Side-chain changes in a minibinder against ice-binding protein K1-A

The target is ice-binding protein K1-A from Typhula ishikariensis: AGPTAVPLGTAGNYAILASAGVSTVPQSVITGAVGLSPAAATFLTGFSLTMSSTGTFSTSTQVTGQLTAADYGTPTPSILTTAIGDMGTAYVNAATRSGPNFLEIYTGALGGKILPPGLYKWTSPVGASADFTIIGTSTDTWIFQIAGTLGLAAGKKIILAGGAQAKNIVWVVAGAVSIEAGAKFEGVILAKTAVTLKTGSSLNGRILSQTAVALQKATVVQK

The starting design is a 63-residue minibinder: DQNEAAKELLDVLNEAKAGEGQTLTDDQVVDRVLDLYSRIKFPPGTVLPTRAEARRMLRDLRQ

In silico complex, binder last:
Amino acid sequence: AGPTAVPLGTAGNYAILASAGVSTVPQSVITGAVGLSPAAATFLTGFSLTMSSTGTFSTSTQVTGQLTAADYGTPTPSILTTAIGDMGTAYVNAATRSGPNFLEIYTGALGGKILPPGLYKWTSPVGASADFTIIGTSTDTWIFQIAGTLGLAAGKKIILAGGAQAKNIVWVVAGAVSIEAGAKFEGVILAKTAVTLKTGSSLNGRILSQTAVALQKATVVQK
Amino acid sequence: DQNEAAKELLDVLNEAKAGEGQTLTDDQVVDRVLDLYSRIKFPPGTVLPTRAEARRMLRDLRQ
């Protein structure tokens, strides 16, 4: 049950994909790959990068996959240009779905709520000051269309129940995304602008931002 | 033009979690959930939860 899945194309190869920068202070833990384009590697900050012998990717003890930026050696720039294009296409695809099953529910206050599969749309900010639950089967899907900001309050978590999987949950957000200290987030974030993960926060999914991703001792696990 | 079944599914799930005002047995809640799923406007060919999957949903909700 739920909307047709959002194709990520090659943007789906990244735990974090951003256009303007990816930063971490203090150190974070990322399970997956990090890509940055059209910004150069000078805007991959706080990772203590070690360049590969080919000059086509870097490594960091903080990241299990490769880190890439637009000023790396061929073929990295073109691979990233395709991935950024695929991210833009995915954003438009998710953001323009019509006929929401759930419109403006709870005026965006999701704390304590149970969310079944479907297409959701808000024009208001969306957030949670208490834990909330996403419930469904392992093949069910969610698309959350958010015209404003998205937030998850400090120490609060998204609970996946029934068989719901982070990879099948898409948050398409026009405003800023803020995952507060110690909060535990689930899903794929397609963000028009900045995504911030505060101290000790975590995310199972992906962060695909058209601007920047800022991490503060965060944990990101690609799903 | 919200699907009335979608709004009711939200209510049923939130009431089942809370337990307050609950007059339905677990089997009756599962039956209601399956019926509401069948009435929600999803894409053609959508796979709906089985009864076993709906029971697991209810069990997880109450933990």

The binder's first helix lies across target F102, I105, I114 and P116. Its second helix and the following loop meet the target's N-terminus and P117, while its third helix covers target I135 to T137, A161 and G162. All structures and binding outcomes here come from computation, not measurement. Each round alters the working design, the best one so far.

Round 1 makes R56→E in the third helix, where the arginine hydrogen-bonds to the backbone of target G162. The change is predicted to leave the binder far less potent and is dropped. Glutamate finds no steady partner, and its negative charge may sit badly between binder E53 and D60.

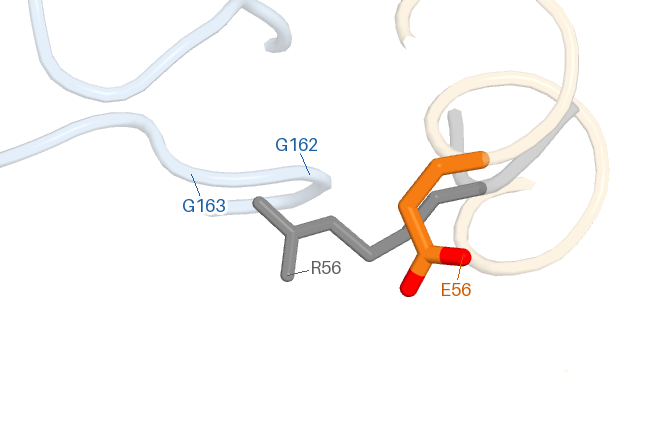
R56→E near target G162 and G163, with the old side chain gray, the new one orange and target residues blue. Dashes in these pictures mark polar contacts in a single prediction; the text follows the consensus of the predictions, so the two can differ.

Round 2 combines Q2→N and A6→P in the first helix. Q2 grazes target N101, and A6 rests against target N101 and F102. Modelled engagement fades, so neither is kept. Proline retains alanine's contacts, but binder L13 and N14 no longer lean on target I114. Proline may distort the helix, although the two effects cannot be separated.

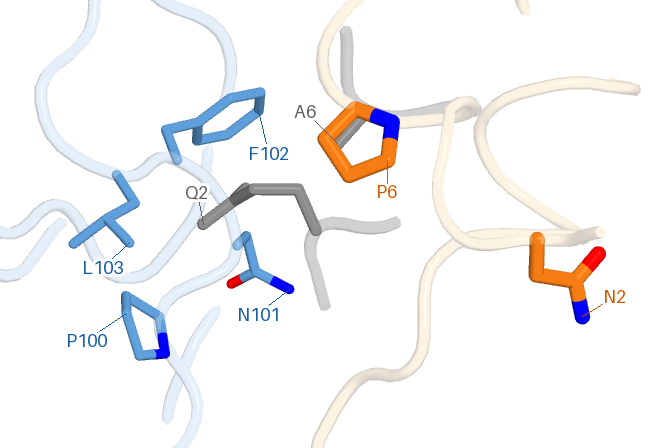
Q2→N and A6→P beside target P100, N101, F102 and L103.

Round 3 tries P49→N in the loop before the third helix, where proline only brushes target T137. Modelled with the target, the variant seems a far weaker binder and is set aside. It has no reliable placement. So faint a contact does not explain the loss; perhaps the loop changes shape.

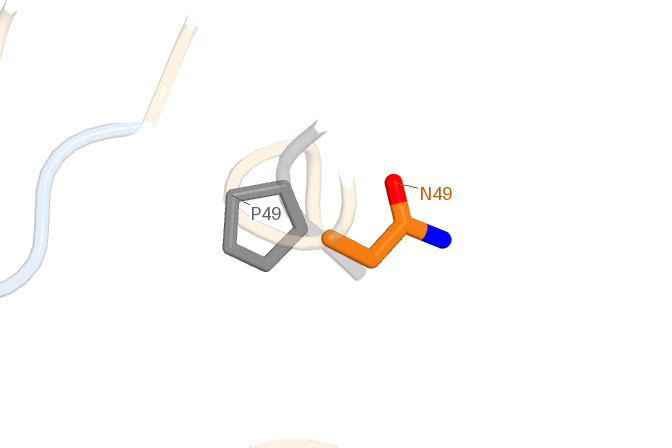
P49→N, with the old binder overlaid on the new pose.

Round 4 pairs F42→T in the loop with L61→W in the third helix. F42 lies against target A1, G2 and P117, and L61 against target I114 and I135. With both installed, the binder is expected to prove far inferior, and the pair is dropped. Its position becomes uncertain. A missing ring at 42, crowding at 61, or both could be responsible.

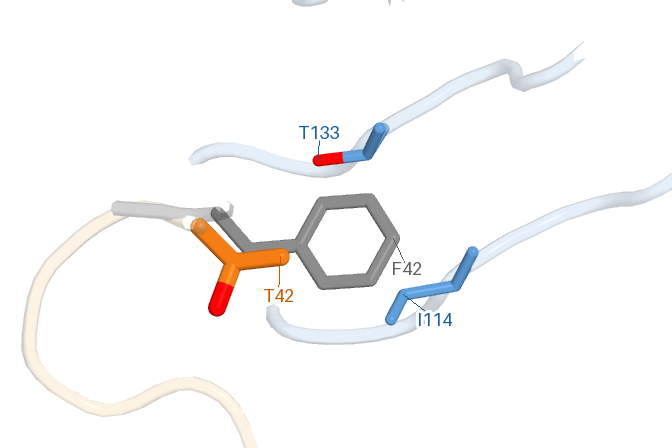
F42→T with target I114 and T133, the old binder overlaid on the new pose.

Round 5 makes F42→Y, altering the same ring beside target A1, G2 and P117. Predicted affinity increases, and this becomes the working design. Tyrosine keeps those contacts and adds a hydrogen bond to the backbone of target P117. The likely benefit is a polar anchor gained without giving up the ring's fit.

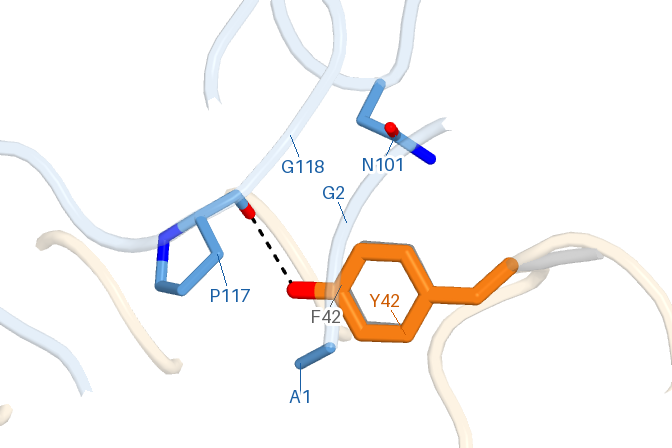
F42→Y among target A1, G2, N101, P117 and G118.

Round 6 tests N3→Q in the first helix, where asparagine skims target N101. The computed verdict is essentially no change, so N3 stays. Glutamine makes no lasting contact, suggesting that this position adds little.

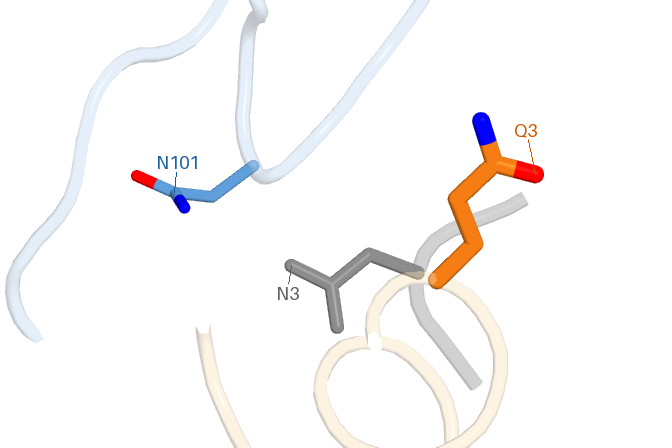
N3→Q near target N101.

Round 7 joins Q2→N with K7→E in the first helix. Q2 currently has no steady partner, and K7 grazes target F102. The pair is predicted to leave the binder about equally potent and is not kept. The new N2 brushes target P100 and N101, while E7 still only grazes F102. Both seem too peripheral to matter much.

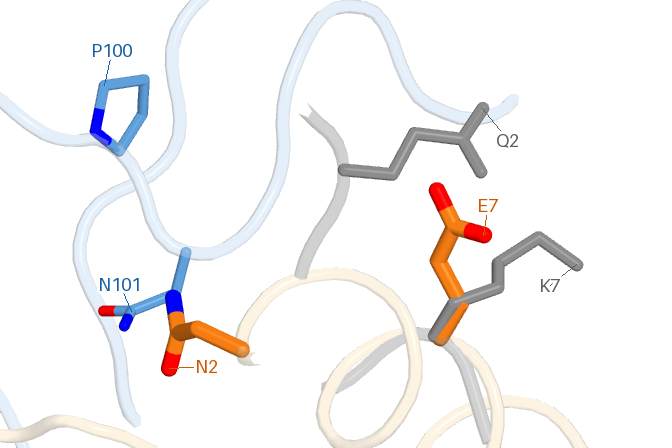
Q2→N and K7→E with target P100 and N101, the old binder overlaid on the new pose.

Round 8 makes L61→H, replacing the leucine seated against target I114 and I135. Modelled engagement fades sharply, so leucine stays. No dependable binding arrangement emerges. A polar ring is probably a poor match for these isoleucines.

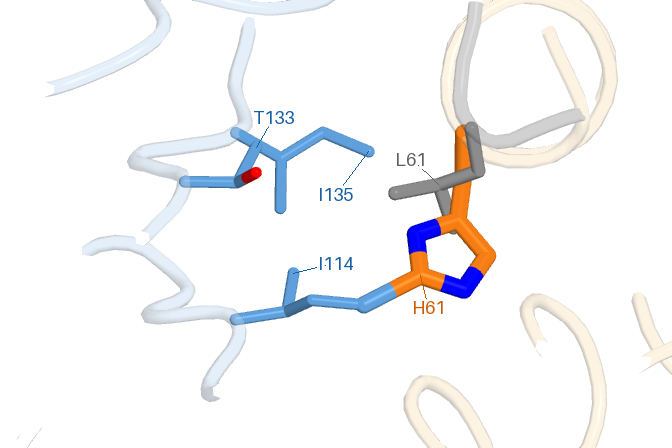
L61→H beside target I114, T133 and I135.

Round 9 takes K7→E alone, at the fringe of target F102. In the modelled complex, the variant seems no different as a binder and is not adopted. Glutamate's contact is as faint as lysine's, which may be why reversing the charge matters so little.

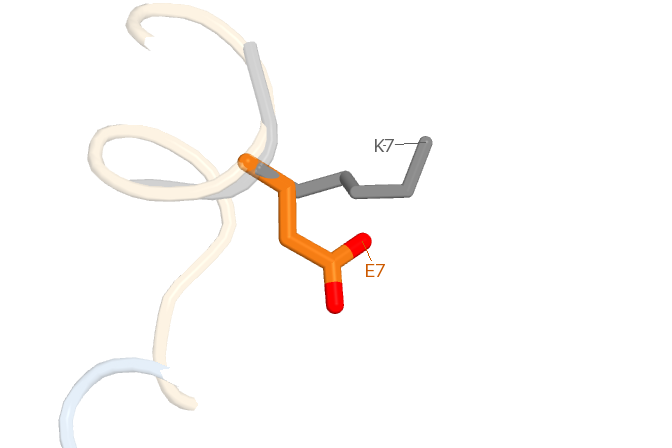
K7→E, with no target residue close enough to be drawn.

Round 10 makes two loop changes, Y42→F and V47→G. Y42 touches target A1, G2 and P117 and hydrogen-bonds to the last, while V47 shares a backbone hydrogen bond with target A1. The resulting binder is expected to prove inferior and is dropped. Glycine preserves the backbone bond, but phenylalanine loses its hold on P117 and meets target G118. The missing hydroxyl, a floppier loop, or both may account for the loss.

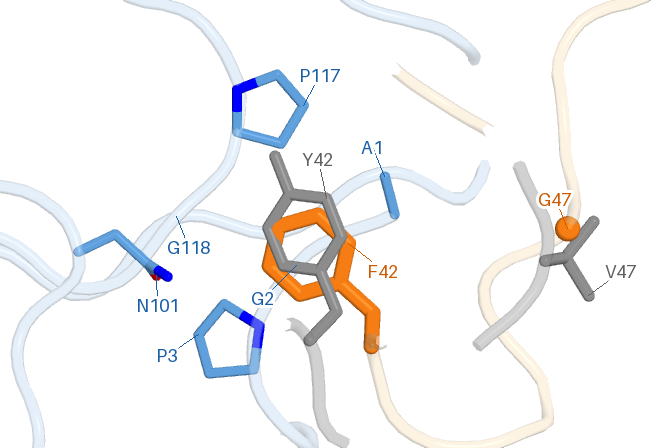
Y42→F and V47→G near target A1, G2, P3, P117 and G118.

Round 11 tries P49→H, at the loop proline that brushes target T137. Predicted affinity is roughly maintained, and proline stays. Histidine reaches target A1 and hydrogen-bonds to target D140, while binder N14 loses its hold on target I114. The gains may offset the losses, a compensation that asparagine at 49 apparently cannot supply.

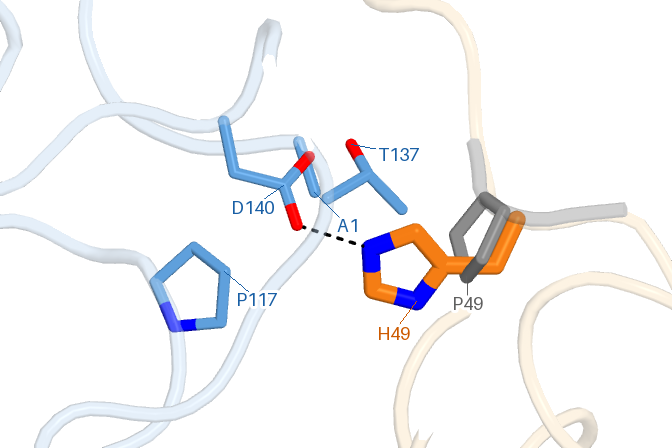
P49→H among target A1, P117, T137 and D140.

Round 12 combines N14→L in the first helix with Y42→F. N14 touches target I114 and hydrogen-bonds to its backbone, as Y42 does with target P117. The computed verdict is a gain, and both changes enter the working design. Both hydrogen bonds disappear, but L14 rests on I114, and F42 keeps the ring contacts and adds target N101. Since phenylalanine trails tyrosine in round 5, leucine is the likely source of the gain, offering a nonpolar surface to I114 and suiting a helix better than asparagine.

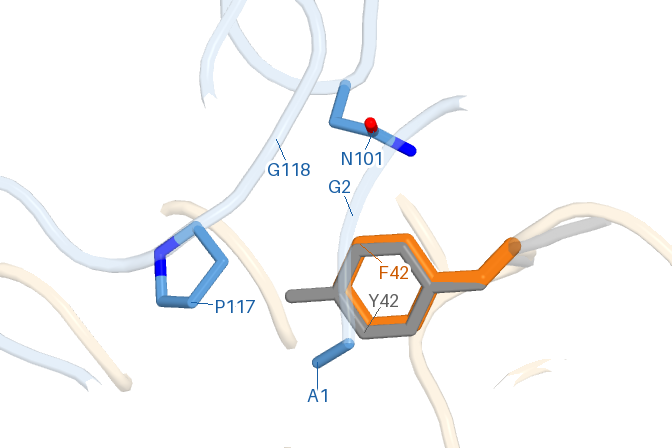
Y42→F among target A1, G2, N101, P117 and G118.

Round 13 makes L61→M at the contact with target I114 and I135. The change is predicted to render the binder far less potent and is dropped. The model cannot place it with confidence. Methionine is also nonpolar, so leucine's branched shape probably matters as well as its hydrophobicity.

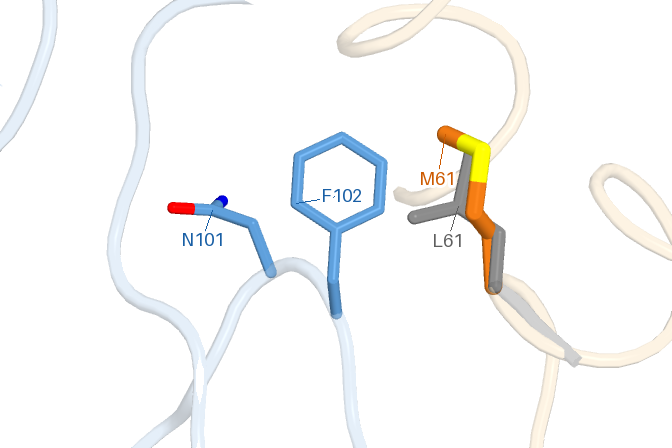
L61→M with target N101 and F102, the old binder overlaid on the new pose.

Round 14 applies F42→Y with L14 present, where the ring touches target A1, G2, N101 and P117. Modelled engagement intensifies slightly, and tyrosine joins the working design. The ring's N101 contact goes, but the hydrogen bond to the P117 backbone returns and probably supplies the edge. This design differs from that of round 5 only by L14, which supports a separate benefit from the leucine.

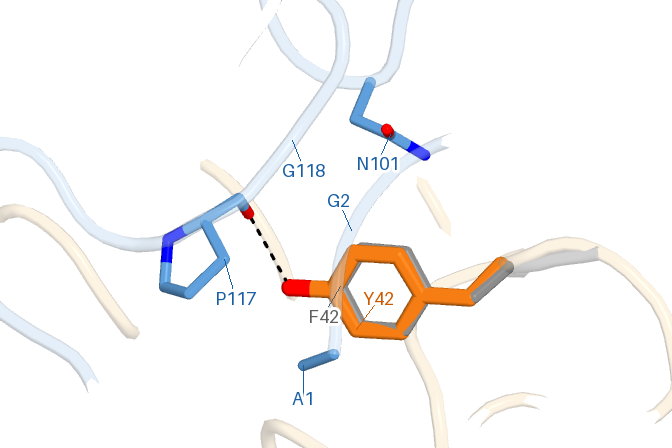
F42→Y beside target A1, G2, N101, P117 and G118.

Round 15 pairs I40→S with L61→N. Loop residue I40 leans on target N101, and L61 on target I114 and I135. The modelled variant seems a much weaker binder and is set aside. No trustworthy pose remains. Both changes trade nonpolar surface for polar groups, a plausible cause, though neither can be blamed alone.

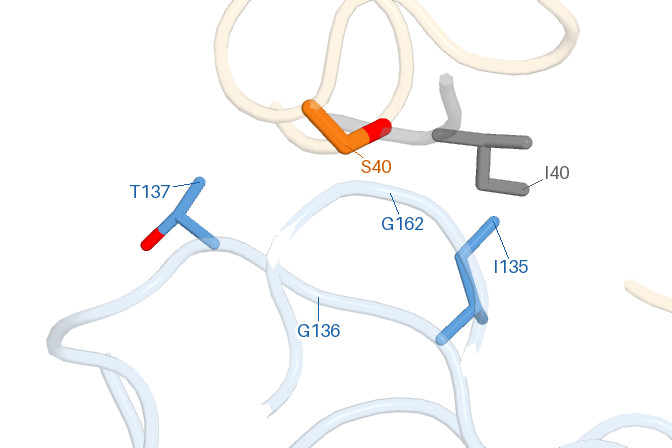
I40→S with target I135, G136, T137 and G162, the old binder overlaid on the new pose.

Round 16 makes I40→Q and Y42→Q, where I40 meets target N101 and Y42 holds target A1, G2 and P117. With these installed, the binder is expected to prove far inferior, and neither is kept. Its placement is unresolved. Losing the ring may remove the loop's anchor, but the change at 40 could also contribute.

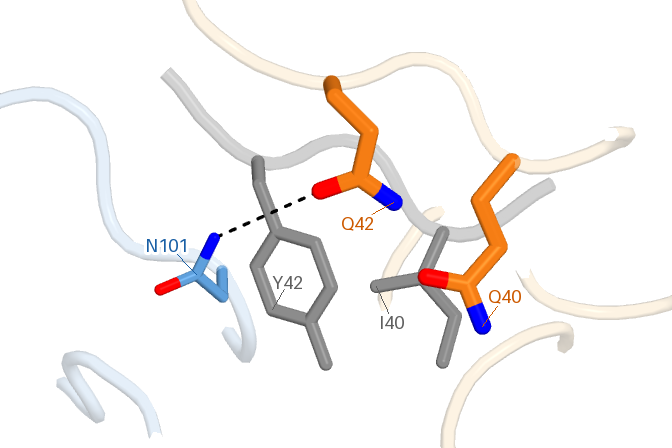
I40→Q and Y42→Q with target N101, the old binder overlaid on the new pose.

Round 17 tests L13→F in the first helix, where leucine nestles against target I114 and P116. Predicted affinity decreases steeply, so leucine stays. The binder adopts a different pose, with phenylalanine against target F102 and P116. The ring is probably too bulky for the original fit.

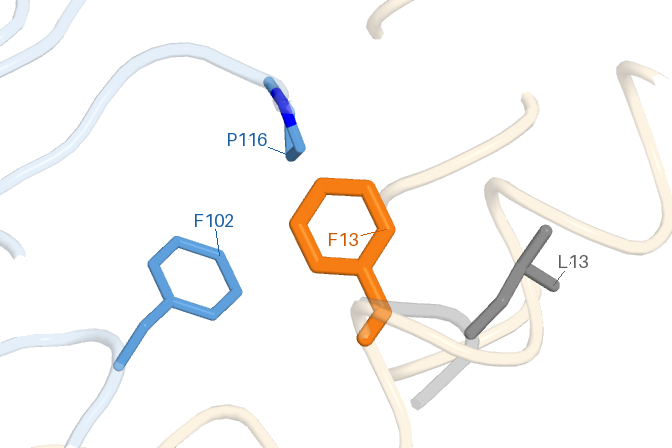
L13→F with target F102 and P116, the old binder overlaid on the new pose.

Round 18 makes R56→N, at an arginine that now only skims target G162. The computed verdict is about no change, and arginine stays. Asparagine skims G162 too, while binder Q2 loses its contacts with target N101. Arginine thus looks dispensable, pointing to glutamate's charge as the trouble in round 1, although the surrounding design differs.

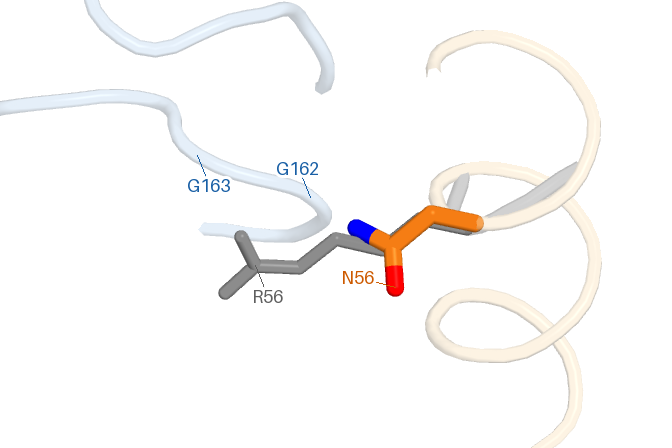
R56→N near target G162 and G163.

The best design overall, from round 14, carries N14→L and F42→Y and is predicted to bind far better than the start, with a confidently modelled interface: DQNEAAKELLDVLLEAKAGEGQTLTDDQVVDRVLDLYSRIKYPPGTVLPTRAEARRMLRDLRQ

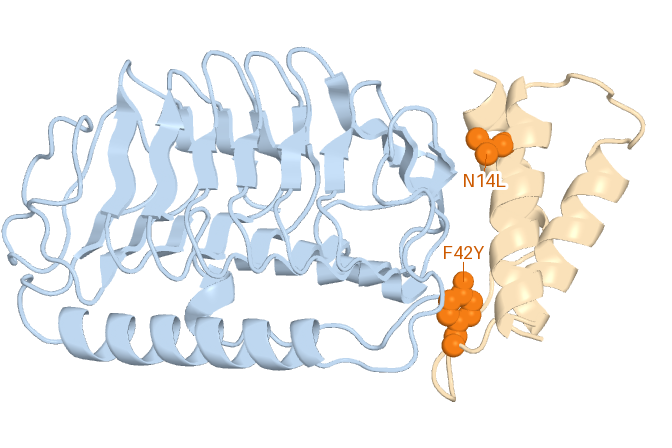
The final complex, with the target pale blue, the binder pale orange and the side chains that differ from the start as orange spheres.

The predictions favor a binder that covers target F102, I105, I114, P116 and I135 with well-fitted nonpolar side chains, here binder L9, L10, L13, L14, M57 and L61. Leucine is preferred to asparagine at 14, even at the cost of a hydrogen bond. In the loop, they favor tyrosine at 42, with its ring against the target's N-terminus and its hydroxyl reaching the backbone of target P117.

They argue against phenylalanine at binder position 13, histidine or even methionine at 61, asparagine at 49 and glutamate at 56. Paired changes also caution, less conclusively, against proline at 6, polar residues at 40, losing the ring at 42 and glycine at 47. Peripheral positions 2, 3 and 7 appear to tolerate polar substitutions, but with no predicted gain.